A leucine on a strand of the target lies at the heart of this site, with the binder's own strand and third helix both resting against it. The target is an AsnC/Lrp transcription regulator ligand binding domain-containing protein from Desulfurococcaceae, and the binder is a 69-residue minibinder.

Target: MSVKAYILTVVSLGTEYQIAEEILKLGNEKTKVSVDVVFGEYDLVVIVETTELKEVDRVVTQLRKIPGVQRTSTLITSR

Starting design: GESPEEIQRRLAELASPRALENMLAGREDEPVEVNIESLEEVREFIRLHRALRHNPRVRAAVRRYLAAQ

Modelled complex:
Amino acid sequence: MSVKAYILTVVSLGTEYQIAEEILKLGNEKTKVSVDVVFGEYDLVVIVETTELKEVDRVVTQLRKIPGVQRTSTLITSR
Amino acid sequence: GESPEEIQRRLAELASPRALENMLAGREDEPVEVNIESLEEVREFIRLHRALRHNPRVRAAVRRYLAAQ
């Protein structure tokens, strides 16, 4: 069973590139992390693909600790 | 543009009834269960969620939908 999550992320002005680099470091052998830039109410979409729901929680927790990350909203699908 | 009922139907295609209940109640910090397969659908969800937040007629349509579930 696999889990895919989209973490909608708001960051401090001008920090998108730096924070995106830190986000990519959150992946590991069981959890694929990628990031895309979006426009509007959010700045980044963090894409998490993993076999463990706990890994989504870990990524969200670690993402929120990155200086400059202001707000996150997590969308979870199991497709 | 889109009617409140159209927005409600599209939201229901992308988000579970529990997710919609949480969104109406302002419990948006909890993970939202969605049926999203692409970044395009993520962008659509963002737009529809904004409509829900800012339009009381959309909120009413969602409440009517949930009451029928």
């Amino acid at each position: 069973m696999s889990v895919k999550a989209y973490i909608l992320t708001v960051v401090s002005l001008g920090t998108e590139y730096q924070i995106a680099e830190e986000i990519l470091k959150l992946g590991n052998e069981k959890t694929k992390v990628s990031v895309d830039v979006v426009f509007g109410e959010y700045d980044l979409v963090v894409i998490v693909e993993t076999t463990e729901l706990k890994e989504v929680d870990r990524v969200v927790t670690q993402l929120r600790k990155i200086p400059g990350v202001q707000r996150t909203s997590t969308l979870i699908t199991s497709r | 543009g889109e009617s409140p009922e159209e927005i409600q139907r599209r939201l229901a295609e992308l988000a579970s009834p529990r997710a919609l209940e949480n969104m109406l109640a302002g419990r948006e910090d909890e993970p939202v269960e969605v049926n999203i397969e692409s970044l395009e659908e993520v962008r659509e969800f963002i737009r529809l969620h904004r409509a829900l937040r800012h339009n009381p007629r959309v909120r009413a349509a969602v409440r009517r939908y949930l009451a029928a579930q």

All structures and binding outcomes here are computational estimates; none has been measured.

At the start, the binder's strand pairs with the backbone of target Thr74 and Ile76, while binder Val32, Val34 and Phe45 gather around that leucine, Leu75. The third helix covers target Tyr6, Leu8, Tyr42 and Val45, and salt bridges reach target Glu41 and Arg79. Each variant makes swaps in the working design, the best binder so far.

## Variant 1: position 42

V42E is predicted to destabilize the complex. The valine, on the third helix, sits against target Tyr6 and Val45, and with glutamate the binder cannot be placed reliably. Burying a charge on this nonpolar surface is the likely cost.

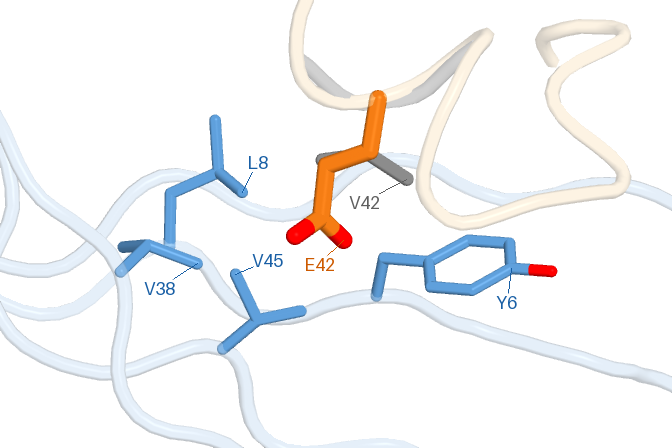
V42E overlaid on the earlier pose, with the old side chain gray, the new one orange, and target Tyr6, Leu8, Val38 and Val45 blue. Each close-up shows one of several predicted models, with close polar atoms joined by dashes; a bond that most other predictions lack is treated as absent in the text.

## Variant 2: positions 36 and 37

I36A/E37L scores below the working design. In the binder's loop, Ile36 touches target Tyr6 and Glu37 forms a salt bridge with target Arg79. The variant has no trustworthy binding geometry, and either the smaller side chain or the missing charge could be responsible.

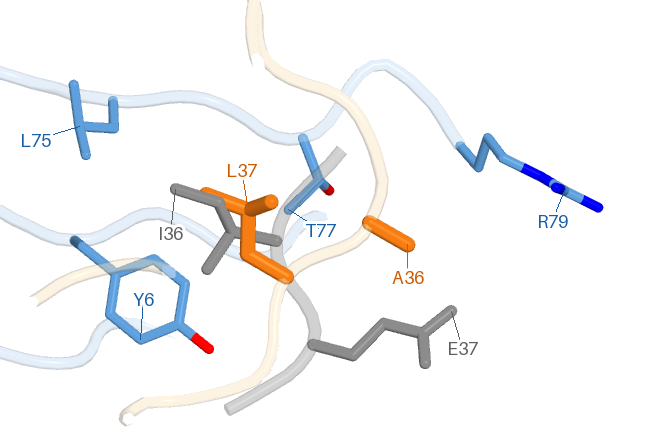
I36A/E37L beside target Tyr6, Leu75, Thr77 and Arg79.

## Variant 3: positions 28 and 45

With E28K/F45H, predicted binding is weaker. Binder Glu28 only grazes target Ser73, whereas Phe45 leans on target Leu75. The new arrangement is uncertain. A more polar ring may suit the leucine poorly, but the charge reversal cannot be excluded.

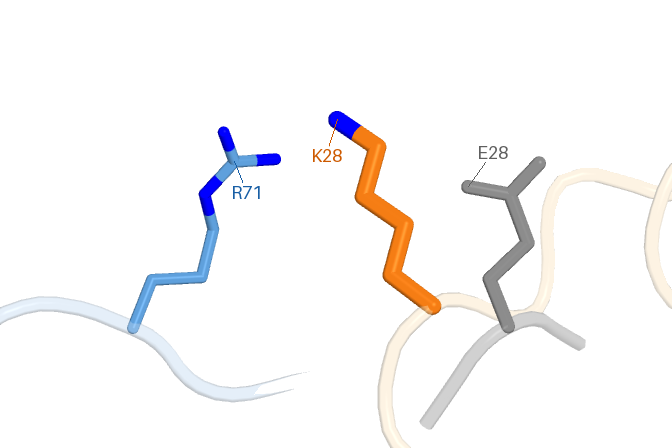
The E28K swap, shown with target Arg71.

## Variant 4: position 34

V34L leaves predicted binding about the same. Either residue on the binder's strand contacts target Leu75 and pairs with Ile76. The leucine variant adds backbone hydrogen bonds to target Ser78, and binder Ile36 meets target Thr77, without a clear benefit. The starting sequence remains the working design.

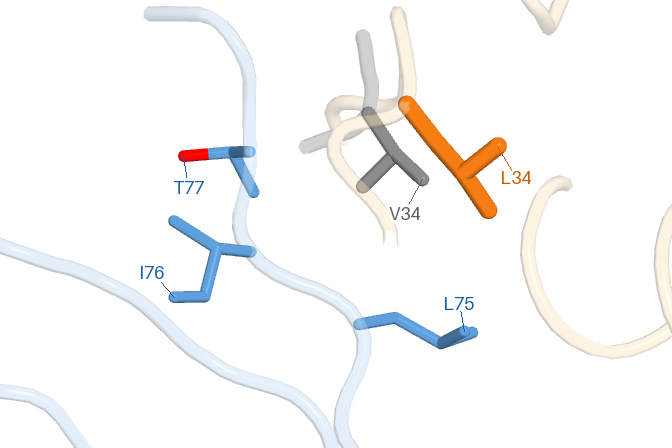
V34L alongside target Leu75, Ile76 and Thr77.

## Variant 5: position 49

H49R is expected to enhance affinity. Histidine on the third helix has no lasting target contact, but arginine hydrogen bonds to target Tyr42 and Ser73, probably because its long side chain brings donors within reach of their hydroxyls. Binder Leu39 also gains contact with target Ile47. H49R is carried forward.

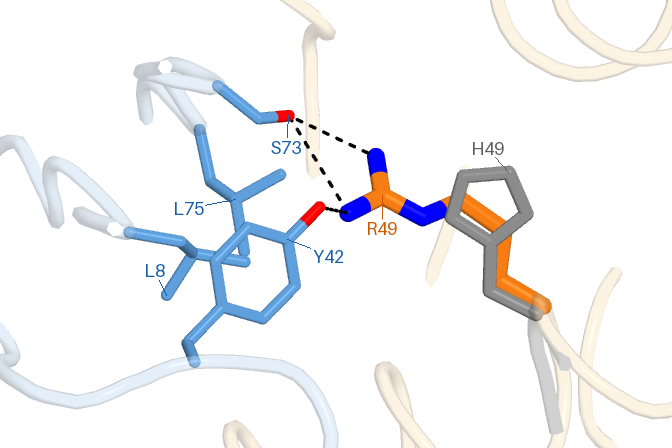
H49R among target Leu8, Tyr42, Ser73 and Leu75.

## Variant 6: position 49

R49A scores below the new working design. Alanine gives up the hydrogen bonds to target Tyr42 and Ser73, which supports their importance. Binder Arg50 picks up a salt bridge with target Glu41, apparently too little to compensate, so Arg49 stays.

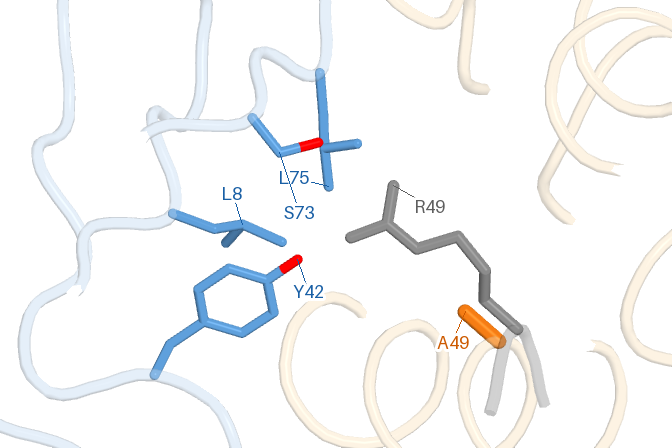
R49A near target Tyr42 and Ser73.

## Variant 7: positions 34 and 37

V34L/E37D is predicted to stabilize the complex. Leu34 keeps its hold on target Leu75 and Ile76, and both it and binder Asn35 gain backbone hydrogen bonds to target Ser78. The shorter Asp37 loses the salt bridge to target Arg79, only brushing that residue and Tyr6.

Longer backbone pairing may outweigh the lost bridge. Yet V34L alone made little difference in the starting design, and E37D is untested alone, so the credit belongs to the pair. Both join the working design.

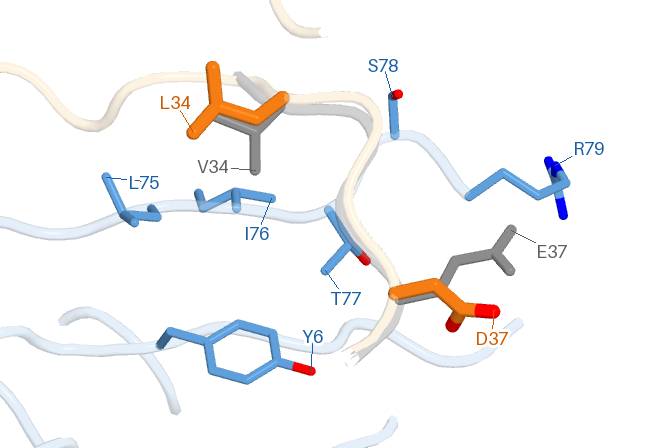
V34L/E37D with target Tyr6 and the stretch from Leu75 to Arg79.

## Variant 8: position 32

V32Q is expected to reduce affinity sharply. Glutamine preserves the strand's backbone bonds to target Thr74 and Ile76 but loses valine's contact with Leu75. Binder Asn35 also lets go of target Ser78. Backbone pairing, it seems, needs nonpolar packing alongside it.

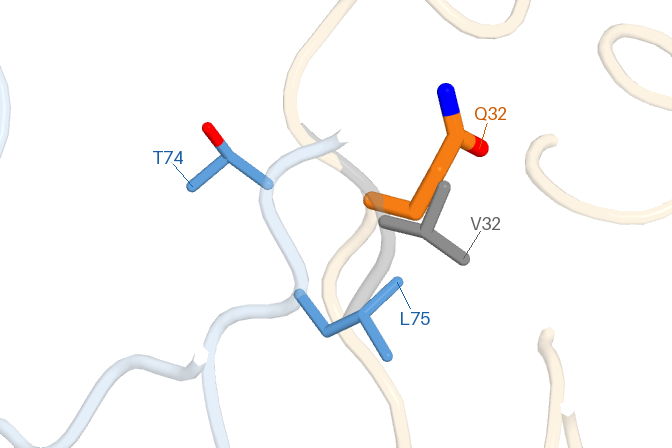
V32Q next to target Thr74 and Leu75.

## Variant 9: position 46

Predicted binding is much weaker with I46Y. The isoleucine, on the third helix, nestles against target Leu8 and Tyr42, while the tyrosine variant finds no convincing fit. Its large ring and hydroxyl probably need more room than this spot offers.

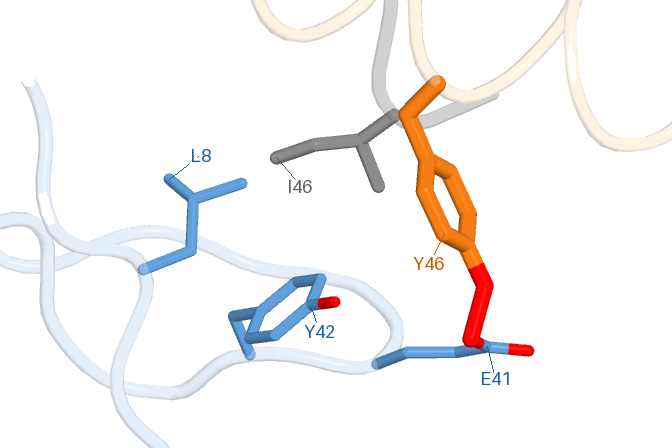
I46Y facing target Leu8, Glu41 and Tyr42.

## Variant 10: positions 37 and 39

D37P/L39V scores far below the working design. Binder Asp37 makes only glancing contacts, but Leu39 lies against target Tyr6, Asp36 and Val45. No dependable complex emerges after the swaps. Proline may distort the loop, valine may be too short to fill leucine's place, or both.

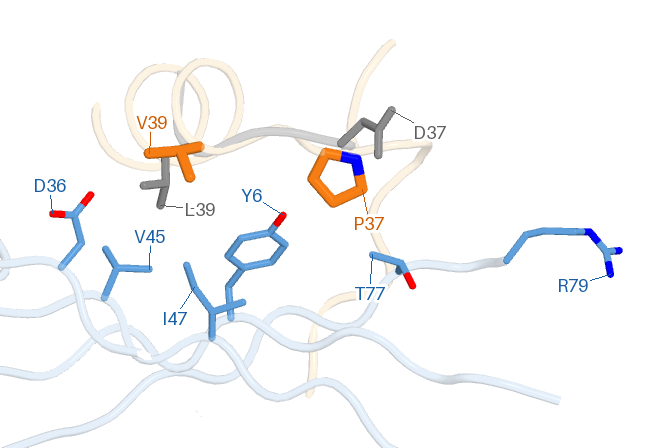
D37P/L39V with target Tyr6, Asp36, Val45 and Arg79.

## Variant 11: position 39

L39Y is predicted to destabilize the complex. Tyrosine retains leucine's contacts, reaches target Ile47 and hydrogen bonds to target Asp36. Meanwhile binder Ile36 trades target Tyr6 for Thr77, and binder Asn35 loses its bond to target Ser78. The bulky ring may displace the neighbouring loop, so that a local gain costs more elsewhere.

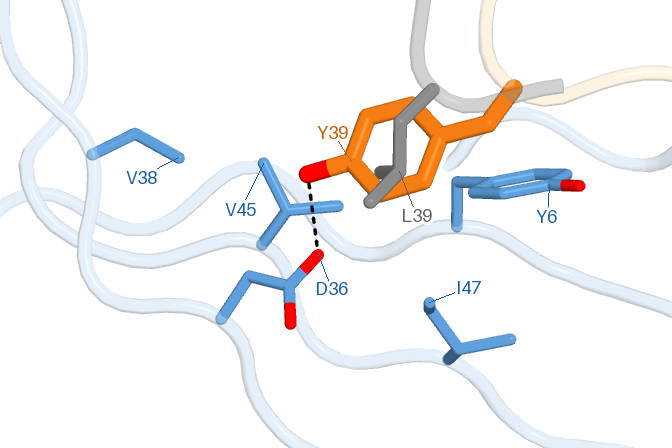
L39Y among target Tyr6, Asp36, Val45 and Ile47.

## Variant 12: positions 36 and 45

For I36Q/F45S, expected affinity falls steeply. Both original residues touch target Leu75, and Ile36 also meets target Tyr6. With polar replacements, the binder's placement is unresolved. Stripping nonpolar cover from this patch is a plausible cause, though the two swaps cannot be separated.

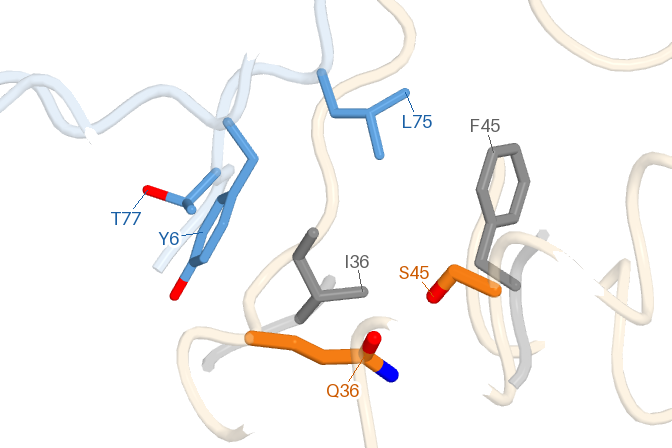
I36Q/F45S overlaid on the earlier pose, with target Tyr6, Leu75 and Thr77.

## Variant 13: position 53

R53Q weakens predicted binding. The arginine on the third helix forms a salt bridge with target Glu41, which the shorter, neutral glutamine scarcely reaches. This suggests that the charge pair contributes.

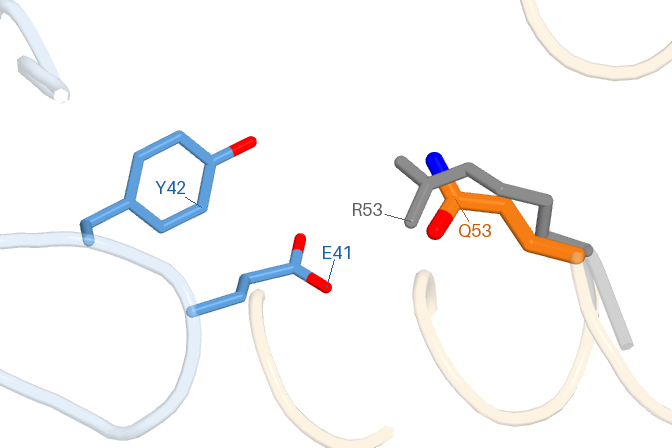
R53Q opposite target Glu41 and Tyr42.

## Variant 14: position 49

R49M is predicted to destabilize the complex greatly. Methionine is long but lacks arginine's donors, and the bonds to target Tyr42 and Ser73 disappear. Although binder Arg50 gains contact with target Glu41, binder Arg53 approaches the like-charged target Arg71, and Asn35 loses its bond to target Ser78. Length alone appears insufficient.

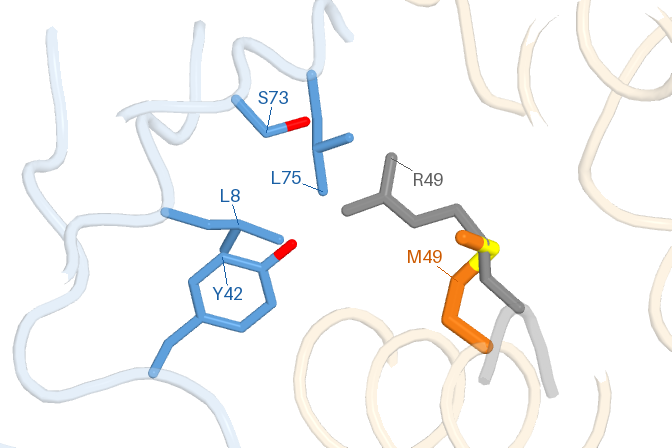
R49M with target Leu8, Tyr42, Ser73 and Leu75.

## Variant 15: position 35

N35T scores far below the working design. The loop asparagine makes a backbone hydrogen bond to target Ser78, whereas threonine holds no persistent contact; binder Ile36 newly touches target Thr77. Threonine branches close to the backbone and may reshape the loop, though the contacts hardly explain so large a drop.

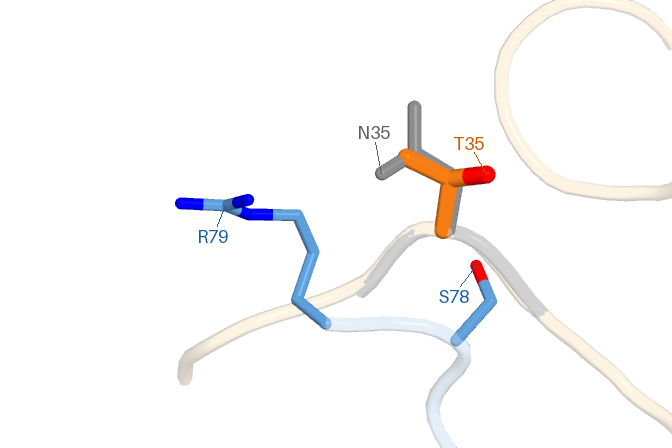
N35T beside target Ser78 and Arg79.

## Variant 16: positions 34 and 49

L34Y/R49L is expected to reduce affinity substantially. Tyr34 keeps the strand contacts of leucine, while Leu49 touches target Tyr42 without arginine's hydrogen bonds. Backbone bonds from binder Val32 to target Thr74 and from Asn35 to target Ser78 also vanish, and new contacts with target Arg71, Val45 and Val38 do not make up the difference. Losing Arg49 fits the earlier results, but the tyrosine may share the blame.

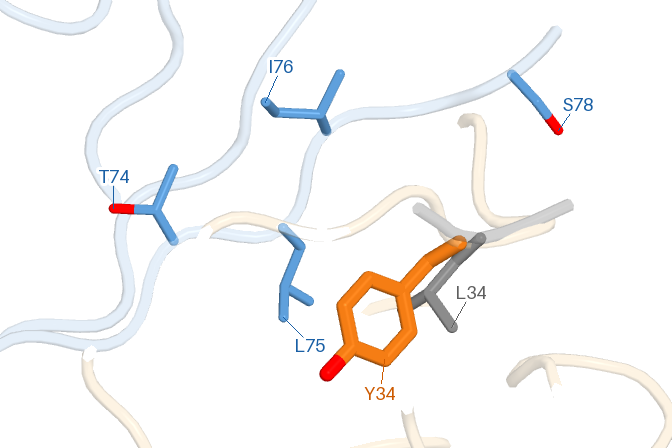
The L34Y swap, shown with target Thr74, Leu75, Ile76 and Ser78.

## Variant 17: position 43

With R43M, predicted binding is stronger. Arginine on the third helix only skims target Val38, and methionine settles against it. A flexible, uncharged side chain is probably a better partner for the valine's methyl groups. R43M enters the working design.

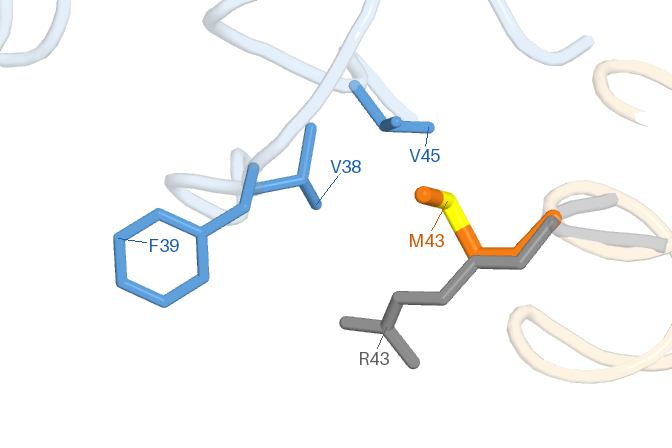
R43M near target Val38, Phe39 and Val45.

## Variant 18: position 33

E33R scores below the updated working design. The strand glutamate rests on target Ser78, while arginine makes only faint contact there and at Ile76. Target Arg79 also loses its backbone hydrogen bond with binder Asn35 and its salt bridge with the binder's Glu41. The added positive charge may push Arg79 away.

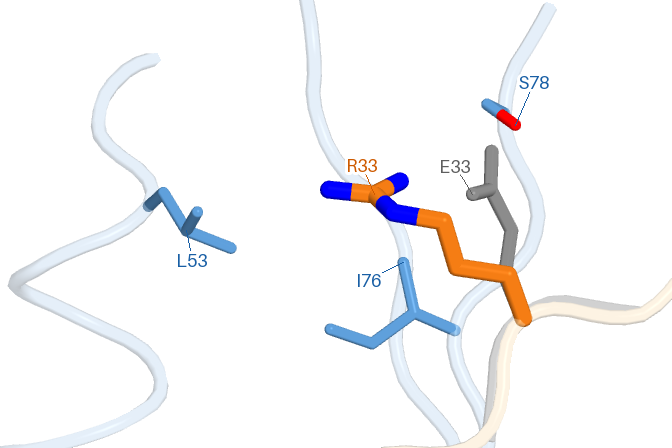
E33R with target Leu53, Ile76 and Ser78.

## Variant 19: positions 29 and 34

D29K/L34I makes predicted binding much weaker. Neither residue at loop position 29 engages the target consistently, and Ile34 reproduces leucine's contacts, but binder Ile36 comes away from target Tyr6 and Leu75. Different branching at position 34 might shift it, although an effect of the charge reversal remains possible. Neither swap is kept.

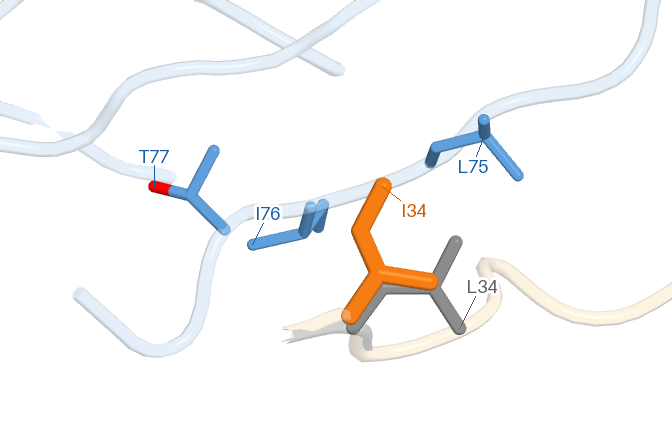
The L34I swap, shown with target Leu75, Ile76 and Thr77.

## What this target wants

The best design overall is variant 17, which carries V34L/E37D/R43M/H49R and scores far above the start.

Final design: GESPEEIQRRLAELASPRALENMLAGREDEPVELNIDSLEEVMEFIRLRRALRHNPRVRAAVRRYLAAQ

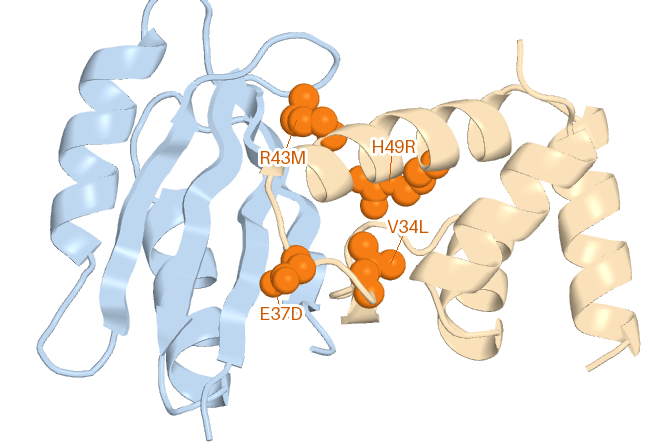
The whole final complex, with the target pale blue, the binder pale orange and side chains that differ from the start as orange spheres.

The predictions favor a binder strand that pairs with target Thr74, Ile76 and Ser78, supported by nonpolar side chains. Binder Val32, Leu34, Ile36 and Phe45 surround target Leu75. Along the helix, binder Leu39 meets target Asp36 and Val45, Val42 meets target Tyr6, Met43 meets target Val38, and Ile46 meets target Leu8 and Tyr42.

Around this core, they favor specific polar partners: binder Arg49 to hydrogen bond with target Tyr42 and Ser73, Arg53 to pair with target Glu41, and Glu33 and Asn35 beside target Ser78 and Arg79. Aspartate serves at binder position 37 in combination with Leu34.

The modelled results argue against polar or charged residues at binder positions 32 and 42, tyrosine at 39 or 46, arginine at 33, threonine at 35, and giving up the arginine at 49 or 53. They favor side chains that fit their own patch while leaving the neighbouring strand and loop contacts intact.